# Minibinder variants against a Flavobacteriales DNA methyltransferase

The target is a site-specific DNA-methyltransferase (adenine-specific) from Flavobacteriales.

Target sequence: MGSKARFAKDLLPIILKDRQPNQAYLEPFAGGMNMIDKVDGMRIANDQHQELMAMWQALIYEHWDPPQLVSEDAYKHIKYNQDEYPKHLVGYVGFNSFGGKWFAGYRRDKEGRRDYWGEHYRNITKQVPKLEGLQLSCKSYLDLGIPQNSIIYCDPPYASTTKYRDGFDHDQFWNWCRQQSKAGHQVFISEYNAPNDFKCIWEKGAKTTFSWHAENSDAKVSIERLFIL

Starting binder sequence: MKFKLTPNDKLYITELAPDENGEPMFLVAIVHKDGDKYIFKAQEAFPGETELDNAVTEEGLDSEEDALDLLKEYLRGL

Here is the predicted structure of the unmutated complex.
Amino acid sequence: MGSKARFAKDLLPIILKDRQPNQAYLEPFAGGMNMIDKVDGMRIANDQHQELMAMWQALIYEHWDPPQLVSEDAYKHIKYNQDEYPKHLVGYVGFNSFGGKWFAGYRRDKEGRRDYWGEHYRNITKQVPKLEGLQLSCKSYLDLGIPQNSIIYCDPPYASTTKYRDGFDHDQFWNWCRQQSKAGHQVFISEYNAPNDFKCIWEKGAKTTFSWHAENSDAKVSIERLFIL
Amino acid sequence: MKFKLTPNDKLYITELAPDENGEPMFLVAIVHKDGDKYIFKAQEAFPGETELDNAVTEEGLDSEEDALDLLKEYLRGL
């Protein structure tokens, strides 16, 4: 869920700048693995989402060959009958949805311009070899056993002012980050905003053009930031 | 839905990373004011796409700011 692939070339040199040999790199919210698949050495990927992590386990360690095409009817049936399907298949299908959001909408190619399911298959099968040897866990970030002196990269659920929520306690998350930094870890957080004690060390805005009654203007609706303590 | 904007609509177009073939991609979002509430619709689109017939839709939003928070949430997921 969520992808940082478009920022990885900017972020990883910053995050890994002073990485020592054998220093663990850990992602508590690994999602689509689009940062950690580019990191060498000791790596730990965690995510709380059971179907997502079942998918990664099956792909990486069980050499599961996922379907190259999923029809809209199959997508809908799986969405509404998830307990009838293997968790790894549910994860594969549910995360190839609109916006990278869990079952948010079938990605339909009506004009034959983009083979969304073939692309998903090709991208993930190219990604899996880069994940060989990756240590996987499926638990709350609060329950993680973290090797001493780790680099921790966090891409948590988006903090929103709306009630479209996931039940994620963002204050608890920021306090956890403080605890990890105090314990000697190097903690990096991707977010739009952070509490005042966190320092922004990188930012990049998405170029969003809006039209208000045919006015032409460029505006940055969102600015992705990287924070440290 | 088709791209038929009304005076109650705001259109947001955000450039996304290209696909595996280098094709440009955009997130197209429409924020529609419906009385005292707002409707958010968004879809990934190629240049020249004429319809948003596979858009996710969120209705009953209390403000334009709530709709923009949804846009930010989807952008962070892409």

All structures and binding effects described here are computed, not measured.

## G48D

What happens when the binder's loop residue Gly48 becomes aspartate?

Predicted affinity is higher. Glycine has no lasting contact with the target, whereas Asp48 forms a salt bridge with target Arg113, which probably explains the gain. Binder Glu44 also pairs with target Arg114. This mutant becomes the reference, the best design so far and the basis for further substitutions.

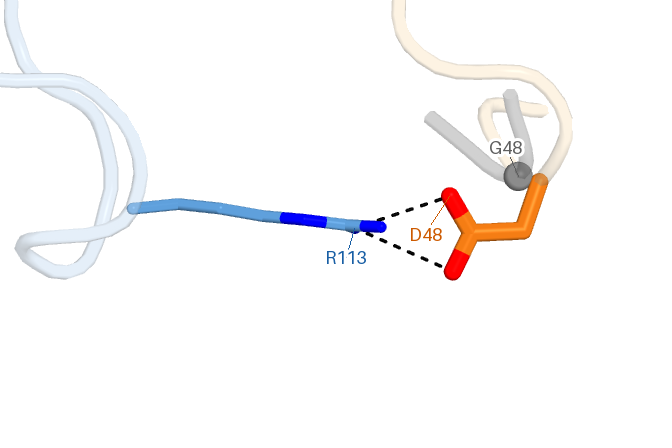
G48D beside target Arg113, with the old side chain in gray, the new one in orange and the target in blue. Dashes in these pictures mark polar contacts in a single prediction; the discussion ignores those that don't recur across predictions.

## E15D + D48I

How does the binder fare with a shorter acid at position 15 and isoleucine at 48?

It ranks far worse and is set aside. In the reference, binder Glu15, in the first strand, grazes target Lys207, and Asp48 pairs with target Arg113. Isoleucine cannot keep that salt bridge, but the mutant cannot be placed reliably on the target, so neither substitution can be singled out.

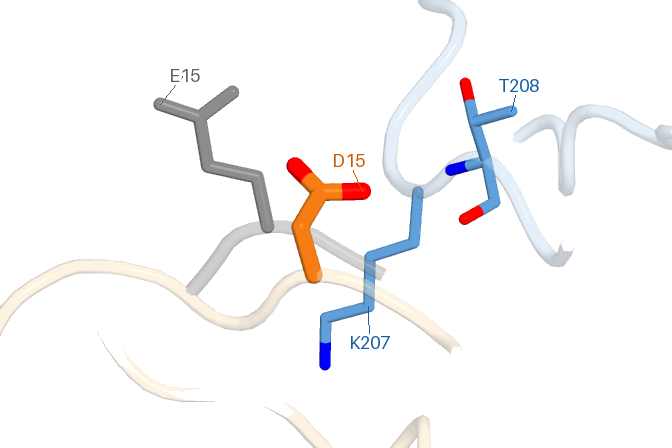
E15D with target Lys207 and Thr208.

## E23Y + F46D

What if the binder's loops trade Glu23 for tyrosine and Phe46 for aspartate?

Computed binding goes down, and the reference stands. Tyr23 rests against target Arg113, where glutamate made a salt bridge. Phe46 lay against target Arg113 and Arg114, while Asp46 only brushes Arg113. Either the lost charge pair or the lost aromatic surface could be responsible.

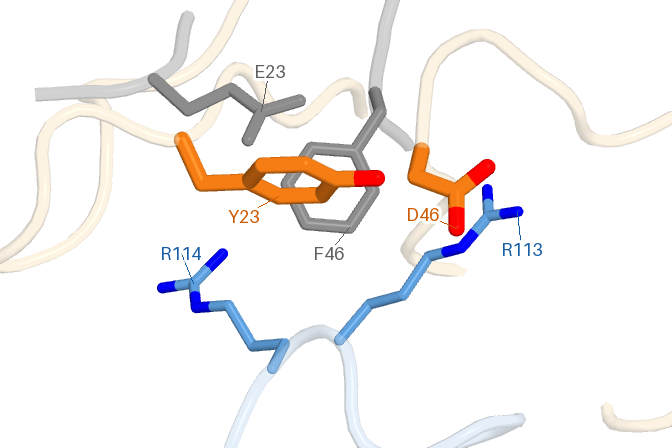
F46D and E23Y with target Arg113 and Arg114.

## M25D + D53Y

What comes of replacing the binder's loop residues Met25 with aspartate and Asp53 with tyrosine?

The mutant is inferior by the score and is dropped. Asp25 exchanges methionine's packing on target Arg114 for a salt bridge and hydrogen-bonds to target Tyr116, while binder Glu44 loses its own bridge to Arg114. Tyr53 lies against target Arg108 and Lys110 but gives up the salt bridge to Lys110. The new contacts may not repay those losses.

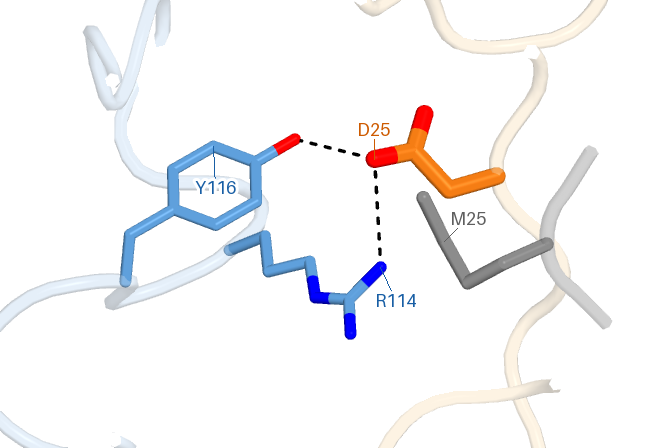
M25D with target Arg114 and Tyr116.

## M25Q + V56N

How do polar amides serve in place of binder Met25 and Val56?

Predicted affinity is lower, so neither is kept. Gln25 stays against target Arg114 and adds a hydrogen bond, though the Glu44 bridge to that arginine again disappears. In the binder's fourth strand, Asn56 still meets target Phe98. An amide probably suits that nonpolar ring less than valine does, but either substitution could be the cause.

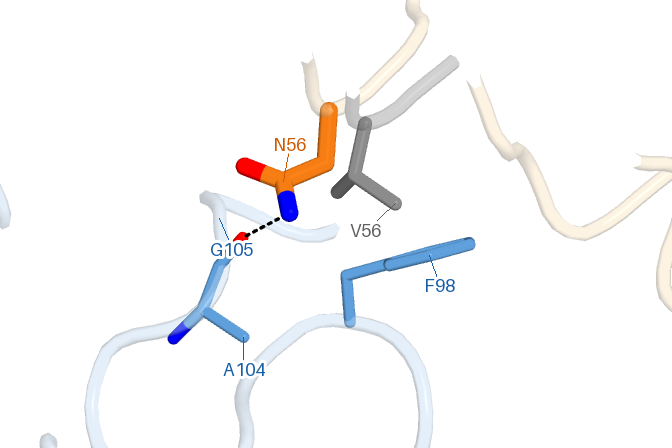
V56N with target Phe98, Ala104 and Gly105.

## E73A

What does trimming Glu73 in the binder's helix to alanine do?

Computed binding is about unchanged, and the reference keeps glutamate. The salt bridge to target Lys101 vanishes, but Ala73 hydrogen-bonds to that lysine through its backbone and touches target Tyr158. These contacts may compensate, or the bridge may contribute little.

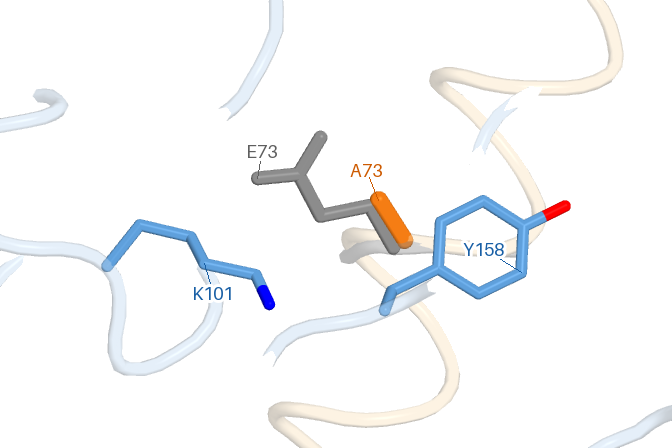
E73A with target Lys101 and Tyr158.

## D48G + Y74F

What follows when binder Asp48 returns to glycine and helix residue Tyr74 becomes phenylalanine?

This mutant ranks worse and is discarded. Gly48 forfeits the salt bridge to target Arg113, undoing the earlier gain, which may be explanation enough. Phe74 sits against target Phe98, Gly99 and Lys101 just as tyrosine does, leaving the role of the hydroxyl unclear.

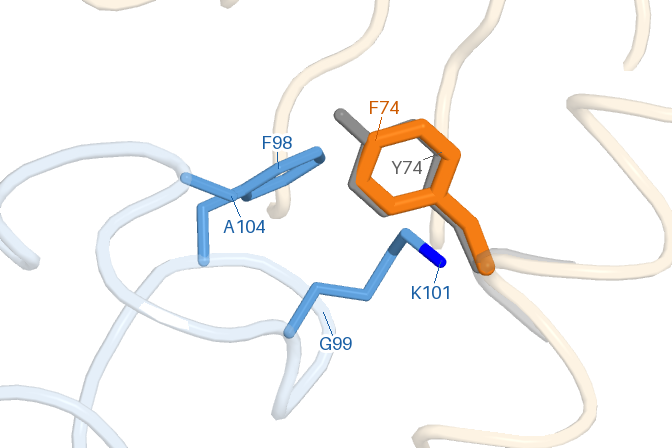
Y74F with target Phe98, Gly99, Lys101 and Ala104.

## L11V + Y74F

How does Phe74 fare alongside valine in place of Leu11, in the binder's first strand?

Computed binding goes down, leaving the reference in place. Val11 keeps the backbone hydrogen bond with target Ser211 and adds contact with target Trp212, while Phe74 retains tyrosine's neighbors. The contacts do not explain the drop. Both mutants carrying Y74F rank worse, which casts suspicion on it without isolating it.

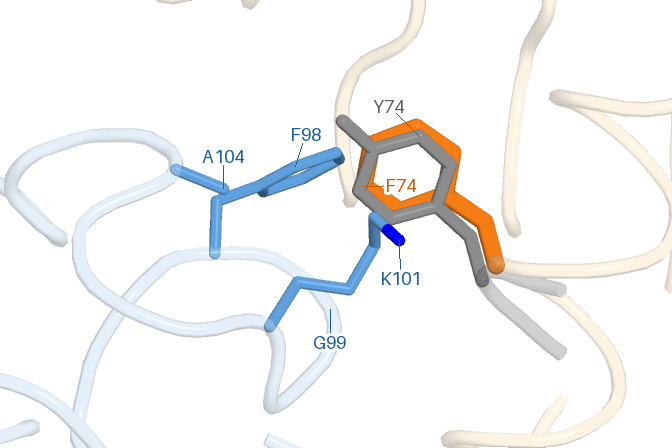
Y74F among target Phe98, Gly99, Lys101 and Ala104.

## K72R

How does arginine compare with Lys72 in the binder's helix?

The two rank about the same, and lysine stays. Both lie against target Tyr158 and Tyr192 and hydrogen-bond to Tyr192 through the backbone. Arginine adds a hydrogen bond to the backbone of target Val221, with no evident benefit. Either long, positive side chain seems to fit.

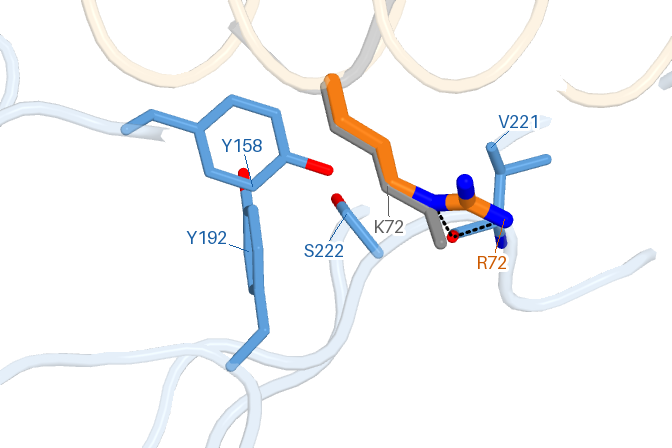
K72R with target Tyr158, Tyr192, Val221 and Ser222.

## D9E + L78Y

What is the effect of lengthening binder Asp9 to glutamate and changing the terminal Leu78 to tyrosine?

The mutant is superior by the score and becomes the reference. Either acid at position 9 only skims target Trp212. Tyr78 keeps leucine's backbone hydrogen bond to target Arg6 and its packing against target Gly99, and adds a hydrogen bond to the Gly99 backbone, something leucine's side chain cannot do. That bond is a plausible cause, although contacts also shift elsewhere, including a new hydrogen bond from binder Glu44 to target Tyr116.

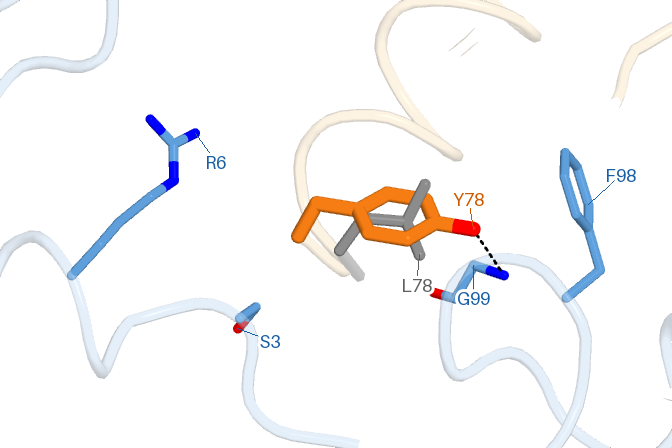
L78Y with target Ser3, Arg6, Phe98 and Gly99.

## F46D

What does aspartate in place of binder Phe46 do on its own?

Predicted affinity is lower, so phenylalanine stays. Asp46 forms a salt bridge with target Arg113, where the ring used to rest. An aromatic face can cover arginine's flat, charged end and its hydrocarbon stem. With binder Asp48 already nearby, that may be worth more than another acid.

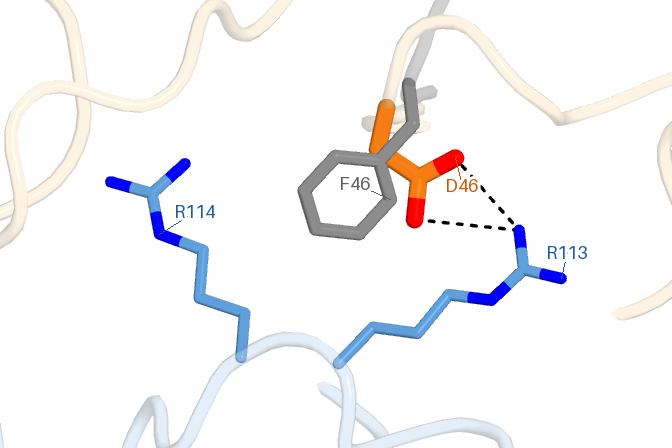
F46D with target Arg113 and Arg114.

## E9D + K72R

What if binder Glu9 reverts to aspartate while Lys72 becomes arginine?

Computed binding holds roughly level, and the reference is retained. Position 9 still makes only glancing contact with target Trp212. Arg72 stays against target Tyr158 and Tyr192 but loses touch with Val221. Since K72R alone is also neutral, the length of the acid at 9 appears unimportant, pointing to Tyr78 as the source of the preceding gain.

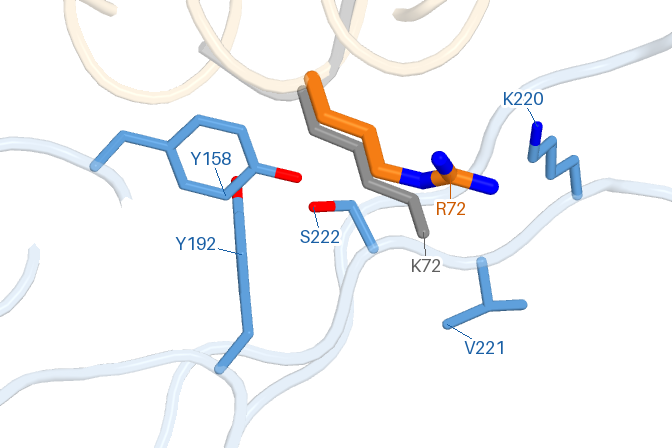
K72R with target Tyr158, Tyr192, Lys220, Val221 and Ser222.

## P7N

How does the binder respond when loop residue Pro7 becomes asparagine?

Predicted affinity is much the same, and proline stays. Asn7 keeps the contact with target His213 but lacks the backbone hydrogen bond to target Trp212, suggesting that this bond matters little.

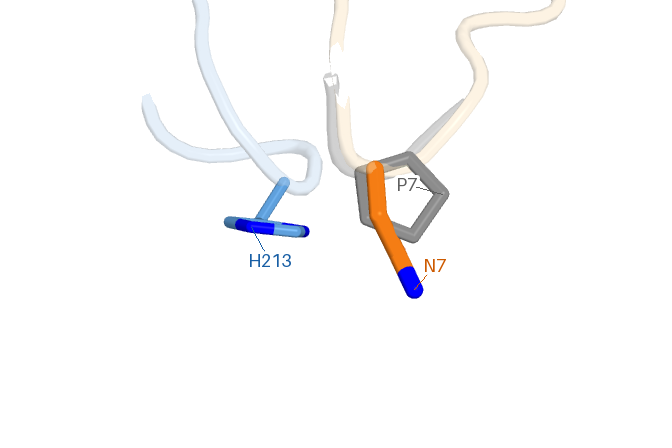
P7N with target His213.

## A42W + D66I

What happens with tryptophan for Ala42 in the binder's third strand and isoleucine for Asp66 in its helix?

The pair ranks worse and is not carried forward. Trp42 meets target Phe98, as alanine does. Ile66 settles against target Thr162 and Tyr164, where aspartate scarcely reached Thr161 and Thr162. Tryptophan may be too bulky, or isoleucine poorly suited to polar neighbors, but the contacts do not settle the matter.

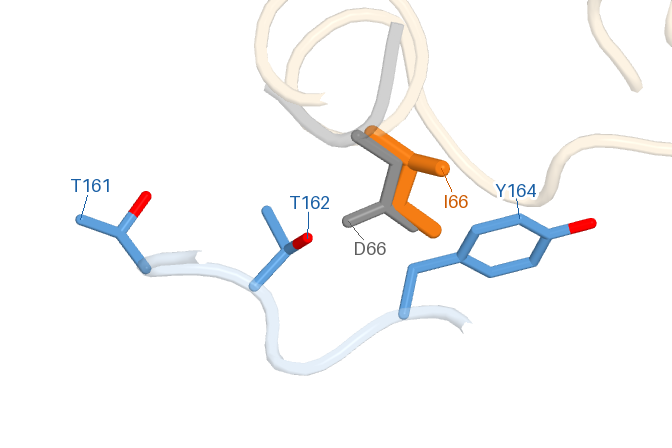
D66I with target Thr161, Thr162 and Tyr164.

## A42L + K72R

What about leucine at binder position 42 together with arginine at 72?

Predicted affinity is far higher, making this mutant the reference. Leu42 offers target Phe98 more nonpolar surface than alanine, with less bulk than tryptophan. Arg72 keeps lysine's contacts and adds a hydrogen bond to the backbone of target Val221, while binder Glu44 regains its bridge to target Arg114. Because K72R makes little difference in earlier mutants, leucine is the likelier cause, though it is never tested alone.

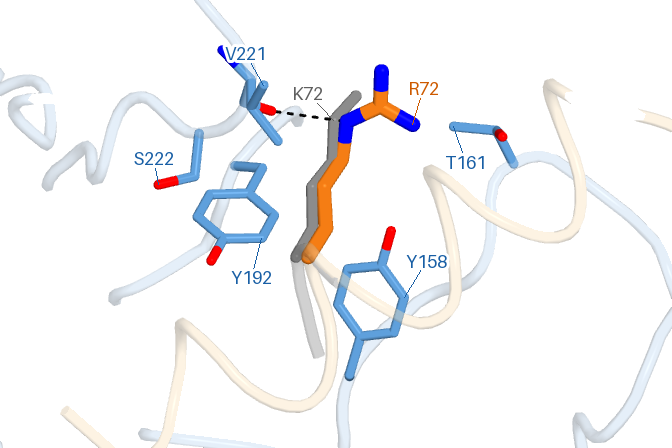
K72R with target Tyr158, Thr161, Tyr192, Val221 and Ser222.

## What this target wants from a binder

The best design overall carries D9E + A42L + G48D + K72R + L78Y and ranks far better than the start, with a confidently predicted interface.

Final binder sequence: MKFKLTPNEKLYITELAPDENGEPMFLVAIVHKDGDKYIFKLQEAFPDETELDNAVTEEGLDSEEDALDLLREYLRGY

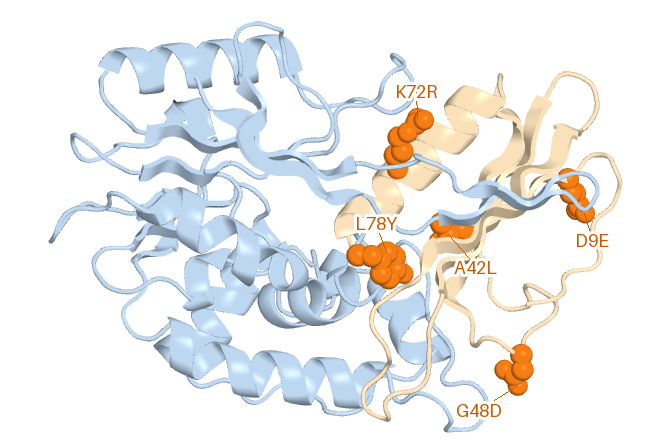
The whole final complex, with the target in pale blue, the binder in pale orange and side chains that differ from the start as orange spheres.

In the model, binder Leu11, Ile13 and Glu15 pair backbone to backbone with target Ser211, Thr209 and Lys207. On the binder's helix, Asp69 hydrogen-bonds to the target loop around Thr161, and Arg76 forms salt bridges with target Asp155, Glu191 and Glu224, although no mutant tests these two positions.

The predictions favor medium-sized nonpolar side chains, Leu42 and Val56, against target Phe98. Along the target's basic loop from Arg107 to Arg114, they favor binder acids, most clearly Asp48, beside an aromatic Phe46. They also lean toward tyrosine at binder position 78, bonded to the backbone of target Gly99, and accept lysine or arginine at 72. Binder positions 7, 9 and 73 appear to tolerate the substitutions tried.

The clearest thing to avoid is trading the Phe46 ring for aspartate, even though it makes a salt bridge. On the weaker evidence of paired substitutions, the predictions also disfavor shortening binder Glu15, removing the acids at 23 or 53, placing tryptophan at 42 or polar residues at 25 or 56, and stripping the hydroxyl from Tyr74.